Q: The target is a recombinase family protein from Acetobacteraceae, with this sequence: MRAGSTTRYAVGLYRVSTAEQGQSGLGLEAQQASVRAFVASQGWTLVSEHSDIASGKDDRRPGFQAALLKCRQLGAALVAARLDRITRRAHTLSQLLEDGVSIRAADMPGADDLMMRIYAAMAQKERELISARTKAALAAAKTRGTVLGGDRGYRPERGPEAGAAAVARRRAAERASYRLALEIERVRAYGVQSHAEMARVLTARGVPTPRGGRVWTHTTVARVLQRIPGSTTAACRGQVP

The starting minibinder is: SIYEDFQDKLNEIFYDFLKKQGVPSDLAVDFFNEFYEQNPDISMEELAEKQFLFLLRKLAEWRAQ

Modelled complex:
Amino acid sequence: MRAGSTTRYAVGLYRVSTAEQGQSGLGLEAQQASVRAFVASQGWTLVSEHSDIASGKDDRRPGFQAALLKCRQLGAALVAARLDRITRRAHTLSQLLEDGVSIRAADMPGADDLMMRIYAAMAQKERELISARTKAALAAAKTRGTVLGGDRGYRPERGPEAGAAAVARRRAAERASYRLALEIERVRAYGVQSHAEMARVLTARGVPTPRGGRVWTHTTVARVLQRIPGSTTAACRGQVP
Amino acid sequence: SIYEDFQDKLNEIFYDFLKKQGVPSDLAVDFFNEFYEQNPDISMEELAEKQFLFLLRKLAEWRAQ
């Protein structure tokens, strides 16, 4: 095969609801047109098309399974009109990508393999965070000695917090909140009046969020203002005294 | 809280993604603000998927201009 060959196989996958089935195939025809146009625009060969009817009772998705088999046999890209025609579950998308299946959605033509891998990674991180929350709750129930800043010398499998260390962390958090409040007041001095505008300015200036990130949203601003020790004068909807 | 940590981590991941696509930082923040305004009570279980799909749509619209 010549270097840089763009010849590739594609497998179309469609999914219609019972209601869409009754509309003279309007949903199916639109999906087919979108996928066929996308595949043609890529210069790929559409080798087969598969469809499923979402009846509420049959979630086995025989069209989906047949499409996957074809993709694995030929190294073909799985193409749908919209990503949710393939799956609405990020975990399933991640599994498909890890299995080496290339996935495209015609309504997101800029969403190439890189963007799909980013989506899968983000969904996997969501699952990890949920699992960590569950593990933390179970671990707290088991140890029963979780202390608010002083450990009585009990040493569970998880390292306990030392009392002096907990006090130091609390004081550091108070100083960081106070410093952030001062930076927010400086931004207000430039005439910024809403949390949304504040978020744009703080992000553009590179001010770190409390968790060390770079991007602020209006909810991030609101949370910071609510957590400042003492009083905040700008907790409401961007009003400034 | 675990939810707020999750939100902040997702925001950072999605911000990196938007920046790699060439989105200016103020526009990226506008996308996030719009998402949270439209989804004020979104659950932790729905957050990653809905936010990502929303951002992909905004990115596609921005590129088409």

A: All structures and binding outcomes discussed here are computed predictions, not measurements.

Q: What happens in the first round, with Ile13Ala in the binder's first helix?

A: Predicted binding is about the same, so the starting design remains the incumbent. Ile13 rests against target Met122, while the smaller alanine only grazes target Met122 and Lys125. That packing seems to contribute little in this pose.

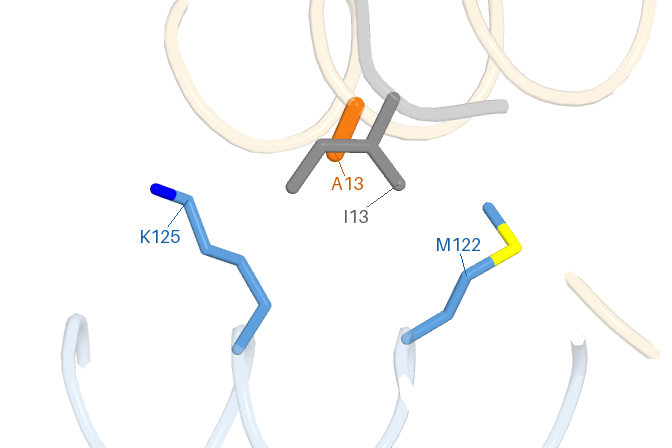
Ile13Ala is shown with the old side chain in gray, the new one in orange, and target Met122 and Lys125 in blue. Throughout, dashed lines are the polar contacts of just the one model drawn; the text goes by what most predictions agree on, which may be fewer bonds.

Q: What about Glu12Ser, next door?

A: The calculation favors it, and it becomes the incumbent. Glu12 lies against target Gly213 and Arg214, forms a salt bridge with that arginine, and hydrogen-bonds to the backbone of target Arg214 and Val215. Serine keeps only the bond to the Arg214 backbone.

Nearby, binder Asp8 trades its salt bridge with target Arg223 for hydrogen bonds to target Thr209 and the Gly213 backbone. A small polar side chain may let the helix settle better against this loop.

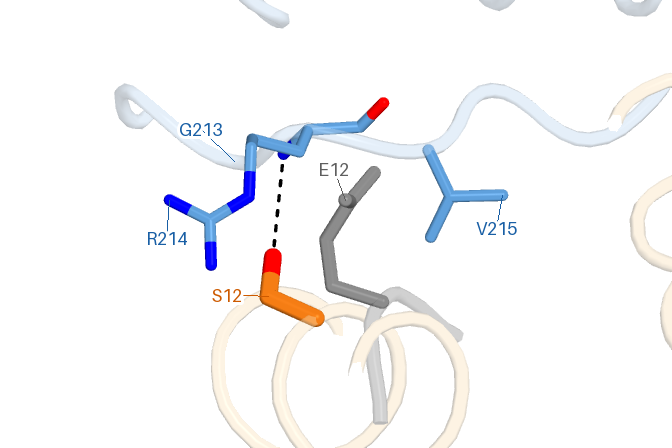
Glu12Ser is shown beside target Gly213, Arg214 and Val215.

Q: How does Leu56Phe, in the third helix, fare?

A: It is neither favored nor disfavored, so leucine stays. Leu56 touches target Met108 and Met116, while the larger ring reaches target Met108, Ala111, Met115 and Tyr119. Other contacts disappear, including that of binder Phe14 with target Met122, so gains and losses may cancel.

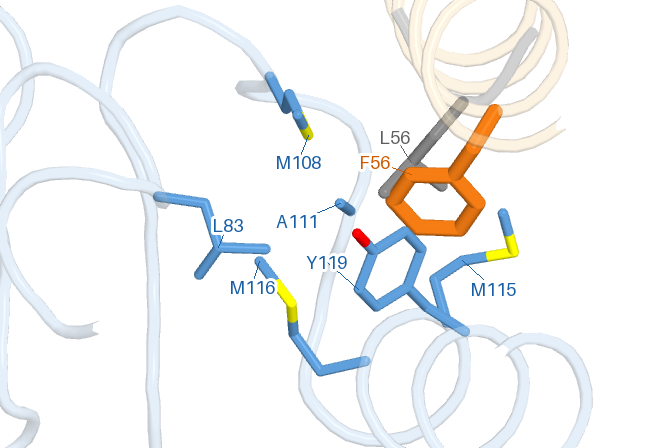
Leu56Phe is shown among target Leu83, Met108, Ala111, Met115, Met116 and Tyr119.

Q: And Tyr15Ile, in the first helix?

A: This variant is expected to be a much weaker binder and is dropped. Tyr15 lies against target Thr203 and Val215. With isoleucine, the binder cannot be placed reliably, so its new contacts are unknown. A short, branched side chain plausibly fails to cover the surface that the aromatic ring spans.

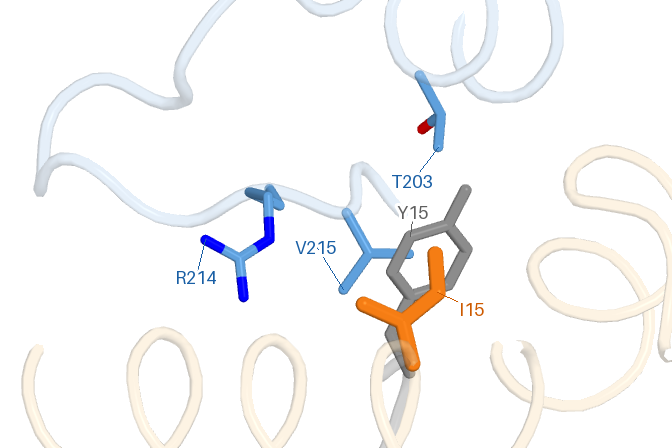
Tyr15Ile is laid onto the earlier design's pose, beside target Thr203, Arg214 and Val215.

Q: What comes of Glu49Gln/Phe52Leu/Leu53Asn, all in the third helix?

A: The combination is expected to be a stronger binder and becomes the incumbent. Glu49 touches target Arg88 and Arg89 and bonds to the latter's backbone, whereas glutamine keeps only the packing with Arg89. Binder position 52 moves from target Tyr119 and Met122 to Met115. Position 53 leaves target Leu83 for Arg88, where the asparagine's amide suits a hydrogen bond to the loop backbone.

The whole binder also shifts, bringing its Ile2 against target Glu128 and Leu129 and its Phe6 against target Ala121. Since the changes arrive together, none can take the credit alone.

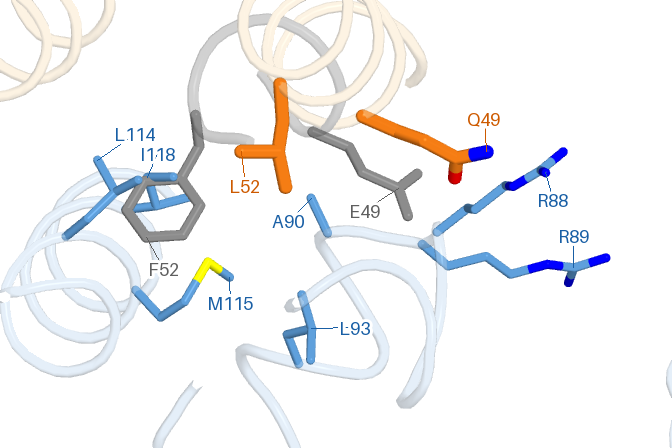
Glu49Gln/Phe52Leu is shown with target Arg88, Arg89, Ala90, Leu93, Leu114, Met115 and Ile118.

Q: How about Lys9Ile/Gln49Ile/Arg63Lys, spanning the first and third helices?

A: It is strongly disfavored by the calculation, and the incumbent stands. Lys9 rests on target Ala121, which isoleucine scarcely reaches. Arg63 hydrogen-bonds to the backbone of target Asp107, while lysine finds no lasting partner. Ile49 keeps the contact with target Arg89 and adds Leu83, Thr87, Arg88 and Leu93. Broader packing at one position thus does not ensure a better prediction, though the loss cannot be assigned to any one change.

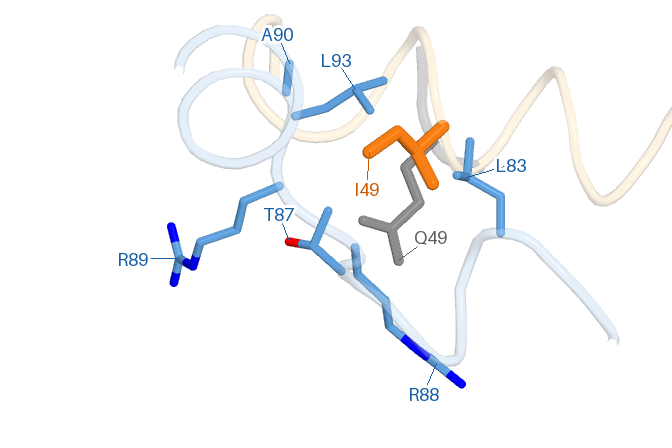
Gln49Ile is shown with the old binder laid onto the new pose, near target Leu83, Thr87, Arg88, Arg89, Ala90 and Leu93.

Q: What does Asp16Val do in the first helix?

A: It is expected to make a far weaker binder, so aspartate stays. Asp16 forms salt bridges with target Arg117 and Arg214, linking a helix and a loop of the target. The valine variant has no dependable modelled placement. The likely cause is that a nonpolar side chain offers nothing to those positive charges.

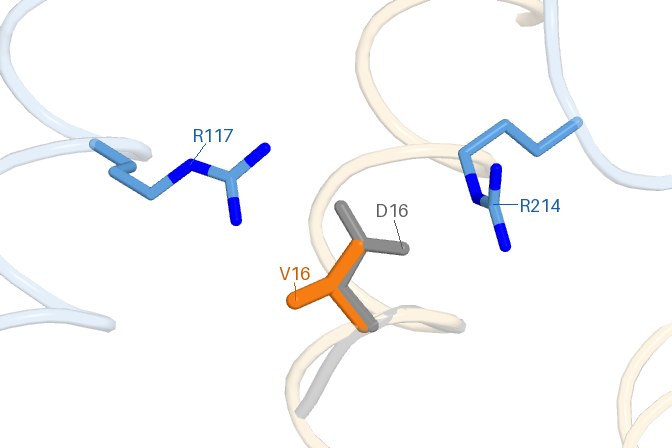
Asp16Val is laid onto the earlier design's pose, with target Arg117 and Arg214.

Q: And Glu37Leu, in the second helix?

A: The calculation disfavors it, and it is not kept. Glu37 lies against target His218, whereas leucine touches Pro241 at the end of the target chain. The polar glutamate may simply be a better neighbor for the histidine.

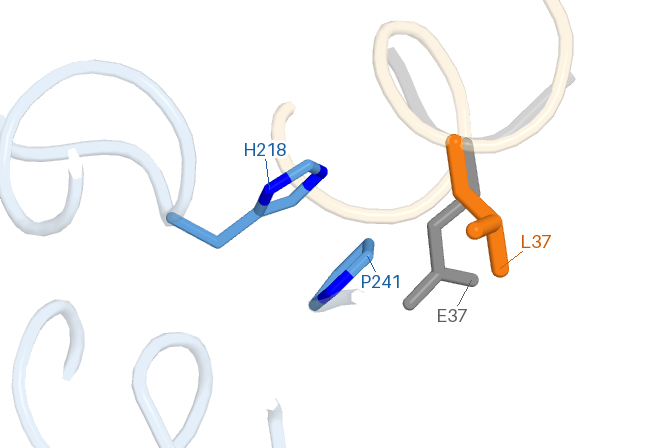
Glu37Leu is shown with target His218 and Pro241.

Q: What is the result of Leu52Trp, in the third helix?

A: A much weaker binder is expected, so the incumbent holds. Both side chains touch target Met115, but with tryptophan the binder moves. Its Ile2 loses target Glu128, and its Phe6 and Lys9 lose target Ala121. The bulky ring probably cannot fit without disturbing the first helix's contacts.

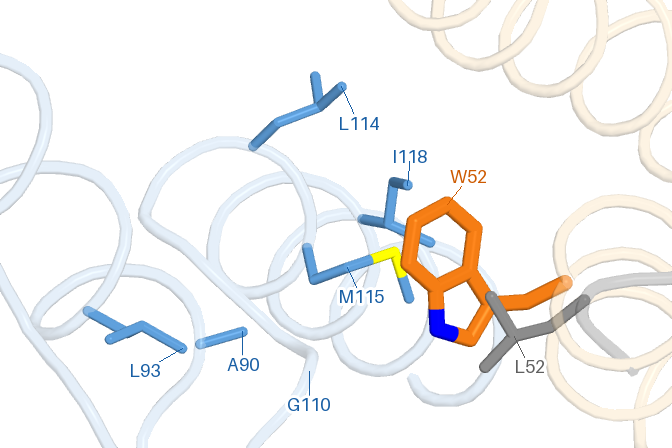
Leu52Trp is shown among target Ala90, Leu93, Gly110, Leu114, Met115 and Ile118.

Q: How does the neighboring Asn53Asp compare?

A: The calculation has no real preference, and asparagine stays. Asn53 sits against target Arg88 and bonds to its backbone, while aspartate only brushes that residue despite its opposite charge. Binder Gln49 gains a hydrogen bond to the backbone of target Ala90, which may compensate.

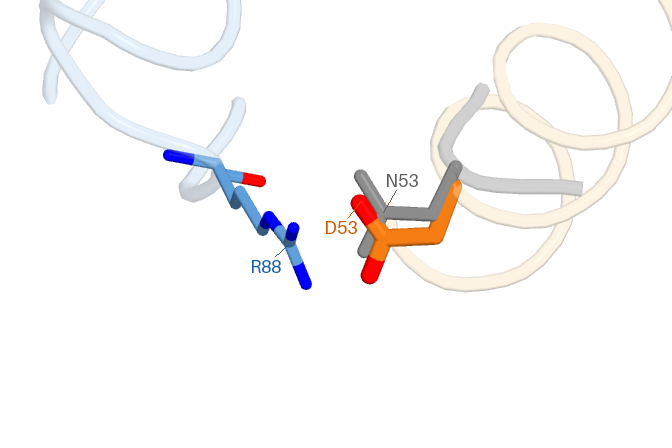
Asn53Asp is shown beside target Arg88.

Q: Back in the first helix, what about Ile13Val?

A: This change is disfavored by the calculation and is left behind. In the incumbent's pose, Ile13 touches target Arg117 and Ile118, and the shorter valine keeps only Arg117. Binder Arg63 also loses its bond to the backbone of target Asp107.

Alanine is tolerated in the starting design, but there this position faces target Met122. The reach of isoleucine appears to matter once the binder has shifted.

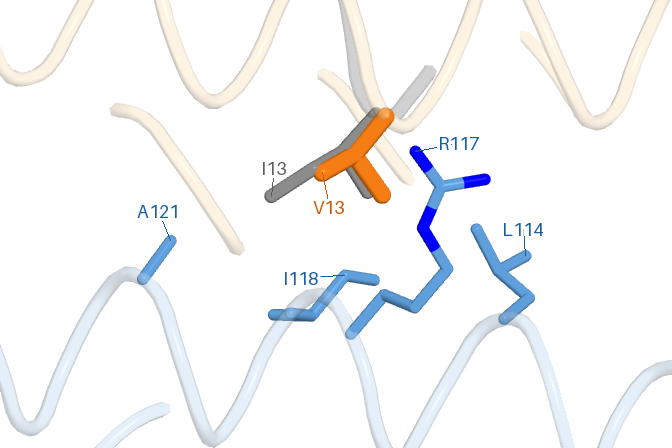
Ile13Val is shown with target Leu114, Arg117, Ile118 and Ala121.

Q: What happens with Phe32Leu, in the second helix?

A: The variant is expected to be a stronger binder and takes over as the incumbent. Leucine rests on target Val215 just as phenylalanine does, and binder Asn33 gains a contact with target Thr217. The smaller hydrophobic side chain may let its neighbor approach the loop more closely.

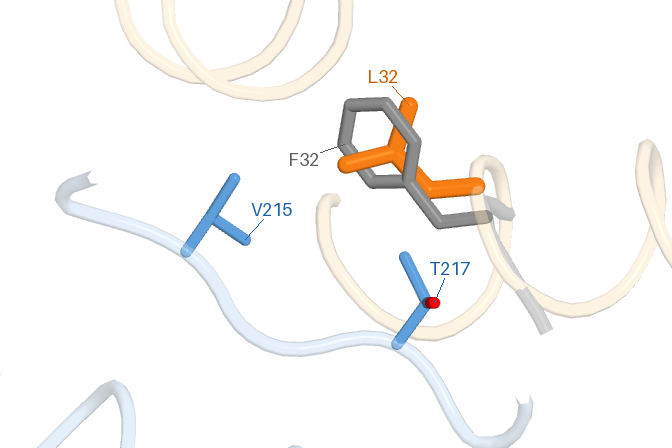
Phe32Leu is shown beside target Val215 and Thr217.

Q: And Asp16Trp, in the first helix?

A: The calculation heavily disfavors it, so it is discarded. Tryptophan cannot replace the salt bridges from Asp16 to target Arg117 and Arg214, and no trustworthy bound arrangement emerges. Since small valine and large tryptophan fare alike, loss of the negative charge is the likeliest shared cause.

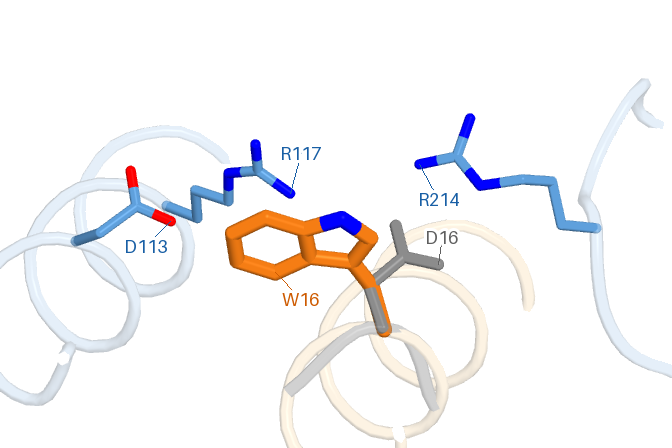
Asp16Trp is laid onto the earlier design's pose, near target Asp113, Arg117 and Arg214.

Q: What does Glu45Pro do in the third helix?

A: Expected binding is essentially unchanged, and glutamate stays. Neither residue keeps up a contact with the target. Proline often disrupts helices, but this position is near the start of one, where it is usually easier to accommodate.

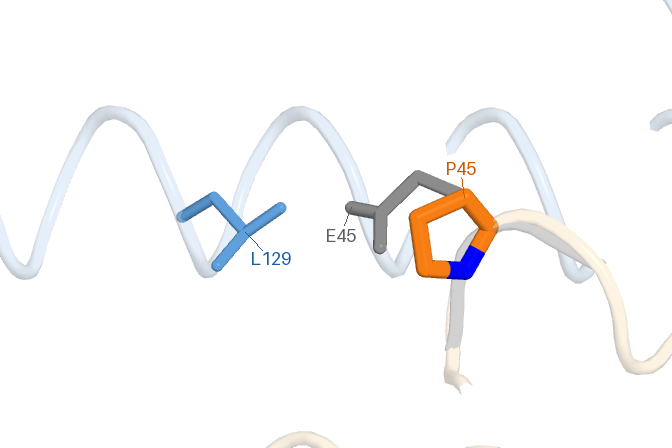
Glu45Pro is shown with target Leu129.

Q: How does Arg63Tyr fare, at the other end of that helix?

A: It is expected to be a far weaker binder and is not carried forward. In this incumbent, Arg63 only skims target Met108. Tyrosine settles against target Leu114 and Met115, and the binder changes position. Its Phe14 and Phe17 gain contacts with target Met122 and Ile118, respectively, but its Ile2 loses target Glu128 and Leu129. The ring may draw the binder into a poorer overall fit.

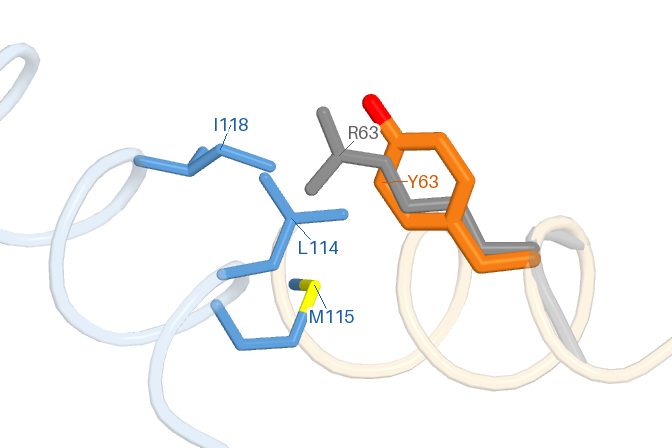
Arg63Tyr is shown with the old binder laid onto the new pose, beside target Leu114, Met115 and Ile118.

Q: Which design comes out best overall?

A: The one carrying Glu12Ser/Phe32Leu/Glu49Gln/Phe52Leu/Leu53Asn. It is expected to be a much stronger binder than the starting design, and its interface is modelled with confidence.

Its sequence is: SIYEDFQDKLNSIFYDFLKKQGVPSDLAVDFLNEFYEQNPDISMEELAQKQLNFLLRKLAEWRAQ

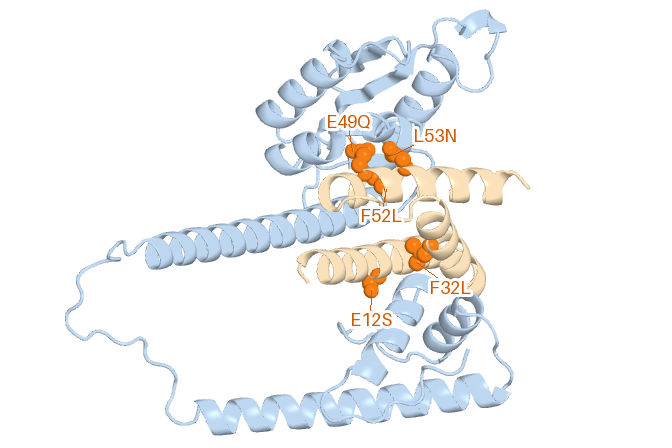
The whole final complex is shown with the target in pale blue, the binder in pale orange, and side chains that differ from the start as orange spheres.

Q: What does this target want from a binder?

A: The predictions favor a first helix that pairs acidic residues with the target's arginines and hydrophobic residues with its nonpolar patches. The clearest cases are binder Asp16, bridging target Arg117 and Arg214, and the ring of binder Tyr15 on target Thr203 and Val215. They also favor a small, polar Ser12 at the backbone of target Arg214 and, in the final pose, an Ile13 long enough to reach target Ile118.

Other modelled contacts follow that pattern, though no round tests them directly. Binder Glu4 and Asp5 pair with target Arg211, and binder Asp30 with target Arg200. Binder Phe6, Phe14 and Phe17 cover a strip that includes target Met108, Leu114, Ile118 and Met122.

In the binder's second helix, the calculation prefers Leu32 to phenylalanine on target Val215, and Glu37 to leucine beside target His218. In the third, it favors Gln49, Leu52 and Asn53 as a set. In the final model, the amides bond to the target backbone at Thr87, Arg88 and Leu93, while the leucine fits against target Thr87, Leu93 and Ile118.

The predictions argue against hydrophobic replacements for binder Asp16 or Glu37, isoleucine in place of Tyr15, and valine in place of Ile13. They also disfavor tryptophan at binder position 52 and tyrosine at 63, where a large ring finds hydrophobic contact but the rest of the binder shifts.